User: A tyrosine on a helix is the only aromatic residue at this site on a Ppx/GppA phosphatase N-terminal domain-containing protein from an Armatimonadota bacterium. The binder is a nanobody.

Target sequence: MRVGVIDIGSNSVLLLVGERVESGWRILIDTARITRLGEGFSAEQRLQPQAIERTLQAIDEYLSICRALKVERVIAVATAVVREARNQEAFVNAVRQRLSASSPAGSTNPPPPPQDAC

Starting nanobody: QVQLQESGGGLVQAGGSLRLSCAASGRISSLKLMGWFRQAPGKEREFVATVILRVDAPVYADFVKGRFTLSRDNAKNMVYLQMNSLKPEDTAVYYCGASRSTRGFFDSDGWQYWGQGTQVTVSS

Folding the sequences together gives this model.
Amino acid sequence: MRVGVIDIGSNSVLLLVGERVESGWRILIDTARITRLGEGFSAEQRLQPQAIERTLQAIDEYLSICRALKVERVIAVATAVVREARNQEAFVNAVRQRLSASSPAGSTNPPPPPQDAC
Amino acid sequence: QVQLQESGGGLVQAGGSLRLSCAASGRISSLKLMGWFRQAPGKEREFVATVILRVDAPVYADFVKGRFTLSRDNAKNMVYLQMNSLKPEDTAVYYCGASRSTRGFFDSDGWQYWGQGTQVTVSS
Repeated sequence: MRVGVIDIGSNSVLLLVGERVESGWRILIDTARITRLGEGFSAEQRLQPQAIERTLQAIDEYLSICRALKVERVIAVATAVVREARNQEAFVNAVRQRLSASSPAGSTNPPPPPQDAC
Repeated sequence: QVQLQESGGGLVQAGGSLRLSCAASGRISSLKLMGWFRQAPGKEREFVATVILRVDAPVYADFVKGRFTLSRDNAKNMVYLQMNSLKPEDTAVYYCGASRSTRGFFDSDGWQYWGQGTQVTVSS
């Protein structure tokens, strides 16, 4: 059983892929990309279009790793900048759509995520 | 403490094929990634393909679109890149890389060991 966690931060997007083994969890992938999703945020409390594009591209690349590893479940977590954004709905929906397209049919038992969302 | 040696580059016409080889030697047991990057003149080194060694899983850049296939011979510590349907835009120096970490998976700056590179030239 393999699980992917995508941590969407204001500066970086991280991917962690773990594999359930008898003794606990084994890390297969731990990687990061600088996307600067929070660039230009403070005055308008809006995610900038270019920052959204960079972030979604990184997520697409991370999902290609998850497909290659036959990951059964991908969990995305987001930082406060996404929760505070006035335009969060469009971004969150774009992320959800990508995650839905990558999910294997019949996956019903999510493993516990690694504790690295902040 | 890891040595990488590429071979198989050359000149080929558009639509043709080449097979790149990379031999790894030295302290290779702790490597997590092996694969290929390329660098065209005036451009940064870009990700092409890598294998996640623990589980023998290949990952490809989007521009590959099934034209390249990465494979291994574990007994000989070899990684191969079969390149088919080559285009002039595939012209670059191809570098074999290896890493003890998955940090910077798509970013050449995150990789520790490199071969000297092999030139691939695709004429129109």

How do the two meet?

Expert: Every structure and binding outcome here is a computer prediction, not a measurement. Numbering runs sequentially along each chain, without an antibody scheme.

In the nanobody's CDR3, Phe106 rests against that tyrosine, target Tyr62, and its helical neighbors Glu61 and Ile65. Binder Phe105 lies against target Ile29, Thr31 and Ile65. Binder residues 102 to 105 also supply hydrogen bonds and a salt bridge to the target strand at Asp30 and Thr31. From CDR2, Ile52, Arg54, Val55 and Val59 together cover target Arg26, Leu28, Ile29, Ile65 and Leu69.

User: What does Gly104His do in the binder's CDR3?

Expert: It is predicted to boost binding, and this mutant becomes the current lead. Glycine has a backbone hydrogen bond with target Thr31, whereas histidine only grazes that residue. Meanwhile, binder Arg103 gains a backbone hydrogen bond to Thr31, so the benefit may come from how the loop settles.

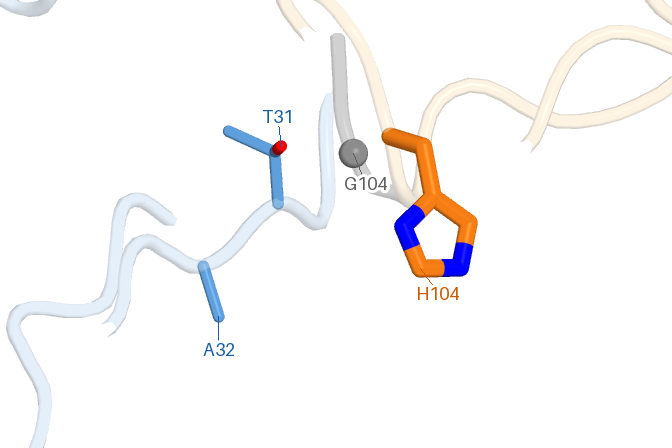
Gly104His beside target Thr31 and Ala32, with the old side chain gray, the new one orange and target residues blue. Dashes in these pictures mark polar contacts in a single prediction; the text follows the consensus of the predictions, so the two can differ.

User: What about Phe106Met in the same loop?

Expert: Predicted binding is sharply reduced, so Phe106 stays. Its ring lies against target Glu61, Tyr62 and Ile65, while the mutant cannot be placed reliably. Methionine is also hydrophobic, which suggests that this helix suits a broad, rigid ring better than a flexible chain.

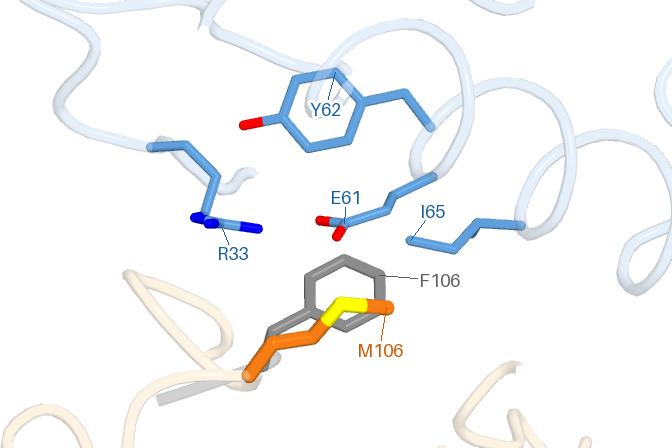
Phe106Met with target Arg33, Glu61, Tyr62 and Ile65.

User: How does Arg103Gly fare together with Phe105Tyr?

Expert: The calculation strongly disfavors the pair. In the current lead, Arg103 forms a salt bridge with target Asp30, and Phe105 sits against target Ile29 and Ile65. No dependable arrangement emerges for the mutant. Glycine may loosen the loop, or tyrosine's hydroxyl may suit the isoleucines poorly, but the effects cannot be separated.

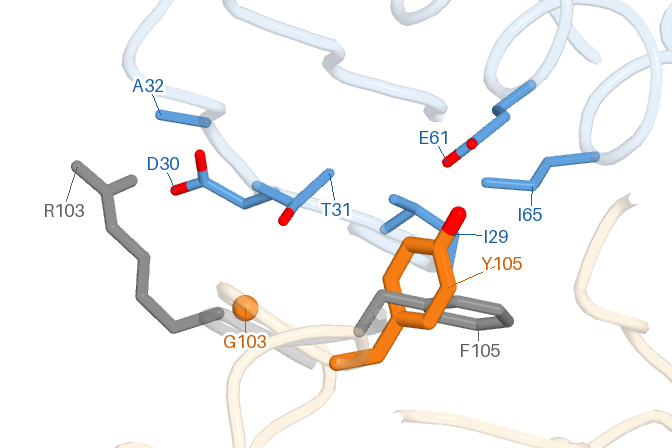
Arg103Gly and Phe105Tyr near target Ile29, Asp30, Thr31 and Ile65.

User: And Arg103His with Phe105Leu?

Expert: This is computed to be highly unfavorable, and the current lead stands. Histidine replaces the arginine that reaches target Asp30, and leucine offers less surface to target Ile29 and Ile65. Poorer hydrophobic packing is plausible, though the mutant's contacts are uncertain and either change could be responsible.

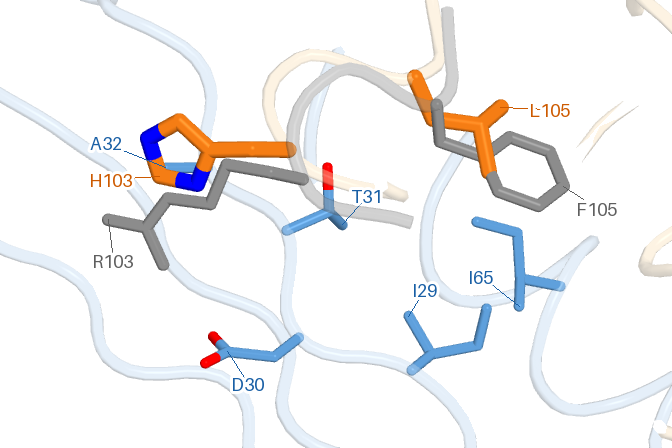
Arg103His and Phe105Leu beside target Ile29 through Ala32, and Ile65.

User: Suppose Arg54Met in CDR2 is combined with Phe106Asp.

Expert: That is predicted to diminish binding greatly, leaving no credible bound structure. Methionine removes a positive charge near target Arg26, but aspartate replaces the ring on the helix with a negative charge near target Glu61. The latter seems the likelier problem, since losing that ring alone is already costly.

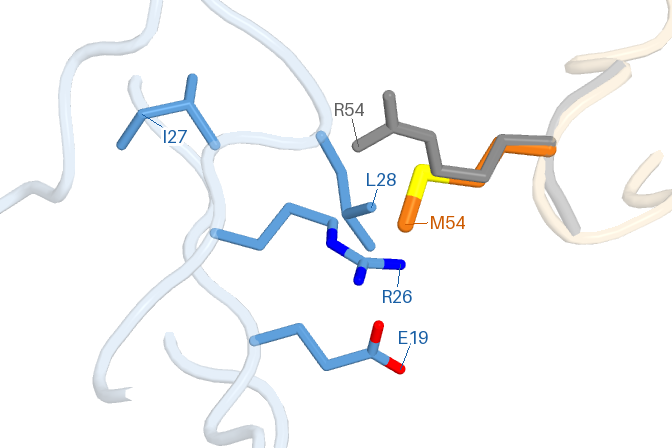
Arg54Met laid onto the current lead's pose, near target Glu19, Arg26, Ile27 and Leu28.

User: What happens with Trp111Tyr, further along CDR3?

Expert: It is predicted to be very harmful. Binder Trp111 has no consistent contact with the target, yet the tyrosine mutant lacks a reliable docking position. The contacts do not explain this. Perhaps tryptophan supports the loop's shape from within the nanobody.

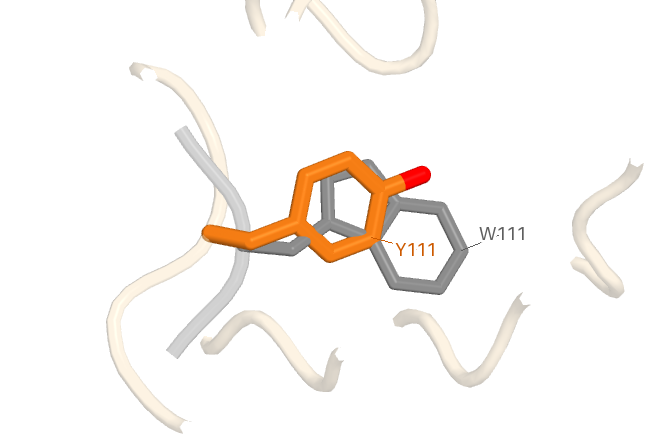
Trp111Tyr, with no target residue near enough to be drawn.

User: How about Phe105Arg plus Phe106Tyr?

Expert: Predicted binding falls far below that of the current lead. Both phenylalanines lean on target Ile65, and the mutant has no well-defined placement. Arginine would bring charge to a hydrophobic patch, while tyrosine adds a hydroxyl by the helix. Whether that tyrosine would be tolerated alone remains unknown.

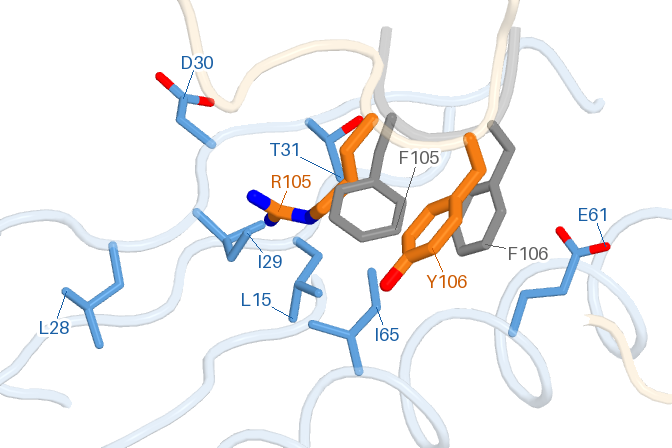
Phe105Arg and Phe106Tyr overlaid on the current lead's pose, with target Ile29, Thr31, Glu61 and Ile65.

User: And Phe105His with Phe106Lys?

Expert: These are heavily disfavored by the calculation, so both phenylalanines remain. The rings span the target from Ile29 on the strand to Tyr62 on the helix, and their replacements yield no trustworthy complex. A polar ring and a charged chain probably cover this surface poorly.

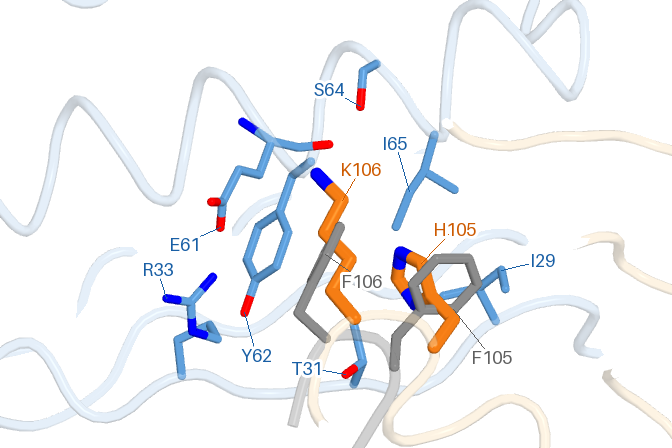
Phe105His and Phe106Lys set onto the current lead's pose, beside target Ile29, Glu61, Tyr62 and Ile65.

User: In CDR2, what does Ile52Leu do?

Expert: It is computed to be very unfavorable. Binder Ile52 nestles against target Ile29 and Leu69, but with leucine the binding mode becomes uncertain. The two side chains have the same size and differ in branching, so shape appears to matter here.

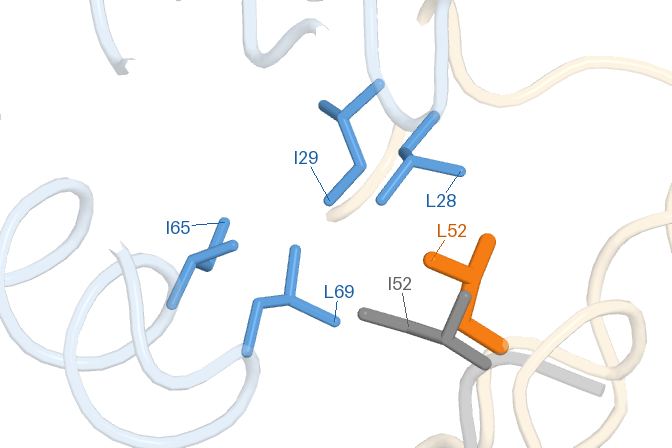
Ile52Leu among target Leu28, Ile29, Ile65 and Leu69.

User: What about Ile52Thr?

Expert: Predicted binding is greatly reduced, and Ile52 is kept. Threonine branches close to the backbone as isoleucine does, but offers target Ile29 and Leu69 a smaller, more polar partner. No convincing fit results. Taken with the leucine mutant, this suggests a need for both isoleucine's shape and its hydrophobic bulk.

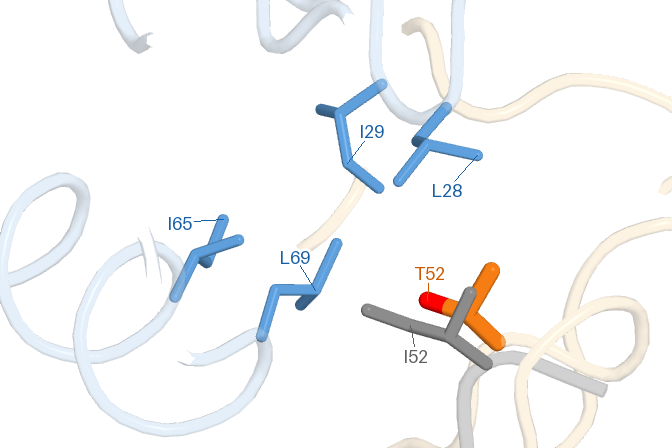
Ile52Thr with target Leu28, Ile29, Ile65 and Leu69.

User: How does the binder respond to Val59Leu?

Expert: The change is predicted to diminish binding severely. Val59 in CDR2 touches target Ile65, whereas the leucine mutant cannot be positioned with confidence. The longer side chain may crowd the helix, although no reliable structure shows a clash.

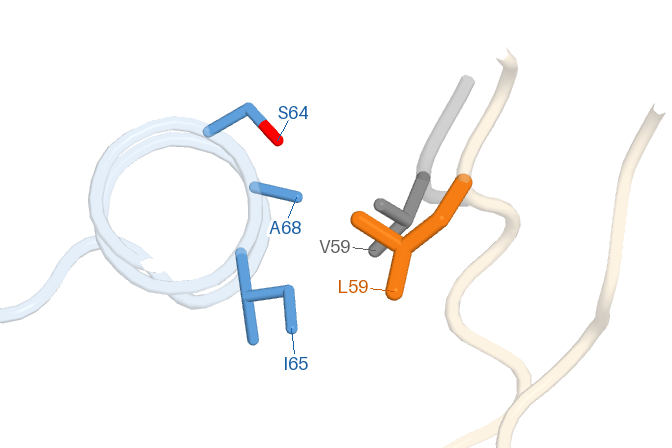
Val59Leu beside target Ser64, Ile65 and Ala68.

User: What comes of His104Leu with Phe106Lys?

Expert: The pair is predicted to be highly harmful, and neither change is kept. His104 only brushes target Thr31, while Phe106 lies against the target helix. The mutant's interface is unresolved, but losing the ring is the stronger suspect, given the other replacements at 106.

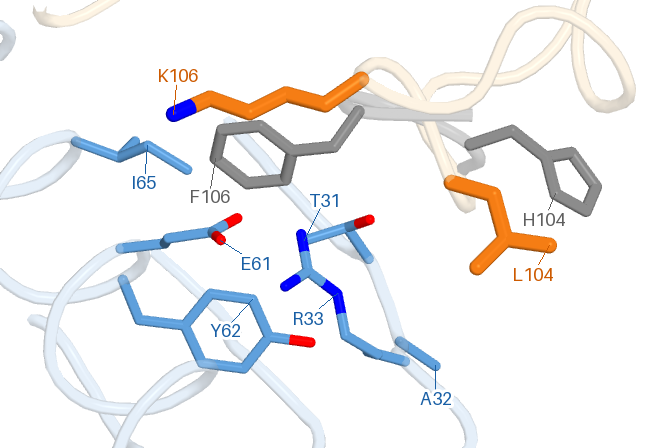
His104Leu and Phe106Lys near target Thr31, Glu61, Tyr62 and Ile65.

User: And Arg54Gln in CDR2 with Asp107Glu in CDR3?

Expert: Predicted binding is improved, and both changes join His104 in the current lead. Arg54 presses against target Arg26, putting like charges together, whereas neutral glutamine lightly touches target Arg26, Ile27 and Leu28. Asp107 has no persistent contact, but the longer glutamate just reaches target Ala32 and Arg33. Less repulsion at one position and some attraction at the other could each contribute.

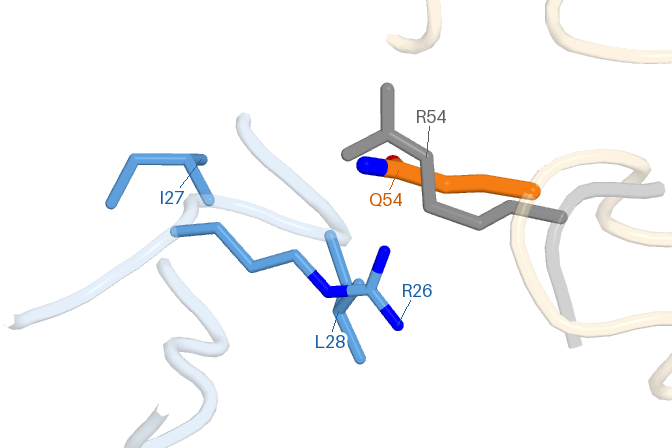
Arg54Gln alongside target Arg26, Ile27 and Leu28.

User: What does Arg103Tyr do on that background?

Expert: It is favored by the calculation and enters the current lead. Arginine has a salt bridge with target Asp30, plus backbone hydrogen bonds with Thr31 and Ala32. Tyrosine gives up the salt bridge, keeps those bonds, adds a backbone-to-backbone bond with Asp30 and lies against Thr31 and Ala32. Closer pairing with the target strand seems to outweigh the lost charge pair.

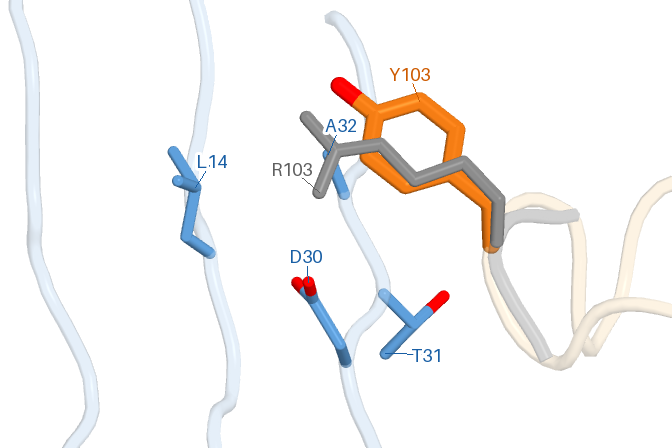
Arg103Tyr with target Leu14, Asp30, Thr31 and Ala32.

User: How about Ala57Val in CDR2 with Ser99Thr in CDR3?

Expert: Together they are predicted to be helpful, and both carry forward. Ala57 scarcely reaches target Ala68 and Leu69, while valine's extra methyl groups settle against these hydrophobic helix residues. Binder position 99 has no lasting target contact before or after. Valine offers the visible explanation, but threonine could contribute indirectly.

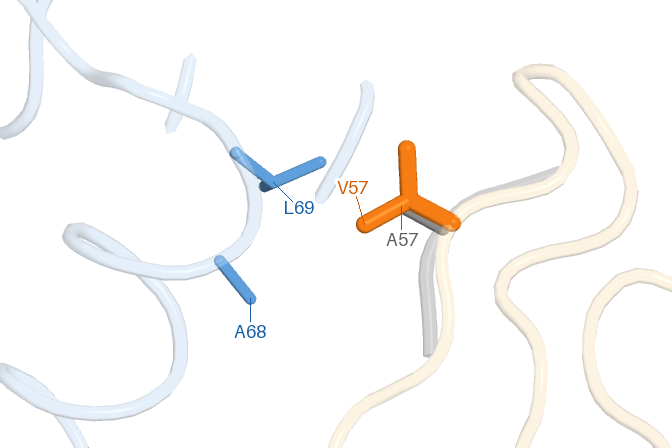
Ala57Val next to target Ala68 and Leu69.

User: What about Val57Trp with Phe106Gly?

Expert: This mutant is computed to be strongly unfavorable, so the current lead is retained. Val57 fits against target Ala68 and Leu69, and Phe106 against Glu61, Tyr62 and Ile65, but the mutant has no clear bound position. Tryptophan may be too bulky, and glycine removes the ring altogether. Neither effect is isolated.

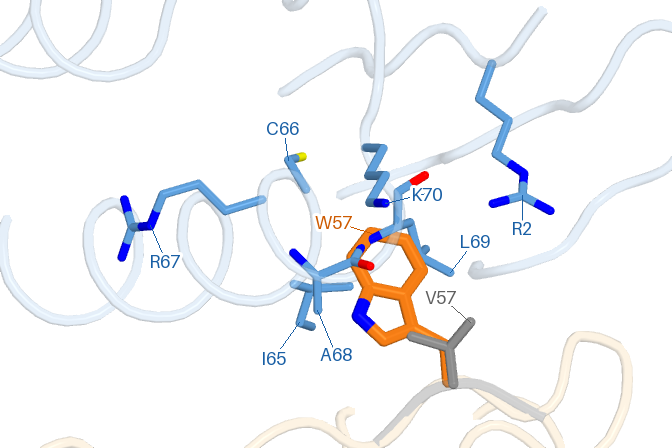
Val57Trp superimposed on the current lead's pose, near target Arg2, Ile65, Ala68 and Leu69.

User: Which design comes out best overall?

Expert: It carries Arg54Gln, Ala57Val, Ser99Thr, Arg103Tyr, Gly104His and Asp107Glu. Its predicted binding is far better than that of the starting nanobody, and its interface is modelled with confidence. In this complex, binder Gln54 rests on target Arg26 and Leu28, and binder Glu107 forms a salt bridge with target Arg33.

Its sequence is: QVQLQESGGGLVQAGGSLRLSCAASGRISSLKLMGWFRQAPGKEREFVATVILQVDVPVYADFVKGRFTLSRDNAKNMVYLQMNSLKPEDTAVYYCGATRSTYHFFESDGWQYWGQGTQVTVSS

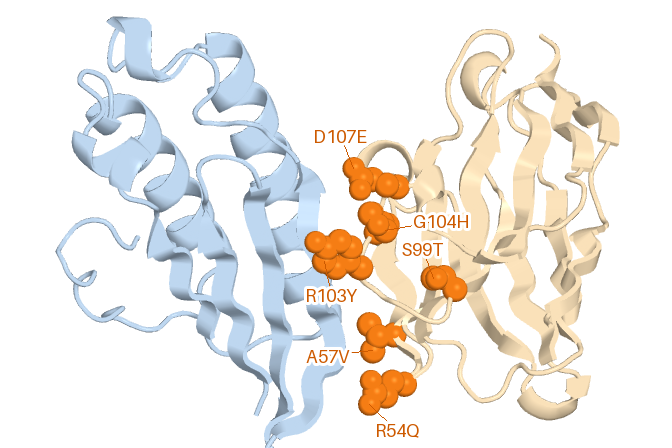
The whole final complex, with the target pale blue, the binder pale orange and side chains that differ from the start as orange spheres.

User: So what does this target want from a binder?

Expert: The predictions favor closely fitted hydrophobic side chains across its strand and helix. That means binder Phe105 on target Ile29 and Ile65, Phe106 on Glu61, Tyr62 and Ile65, and Ile52 on Ile29 and Leu69. Binder valines extend the patch, with Val55 on target Leu28 and Val57 on Ala68 and Leu69.

They also favor hydrogen bonding along target Asp30 to Ala32 through binder Thr102, Tyr103 and Phe105, with no need for a salt bridge to Asp30. Near target Arg26 and Arg33, the preferred pairing is a neutral residue at binder position 54 and glutamate at 107, though these are assessed only together.

The calculations argue against replacing Phe106, and every combination that replaces Phe105 also fares badly. Even conservative changes call for caution, since leucine at binder position 52 or 59, or tyrosine in place of Trp111, sharply reduces predicted binding.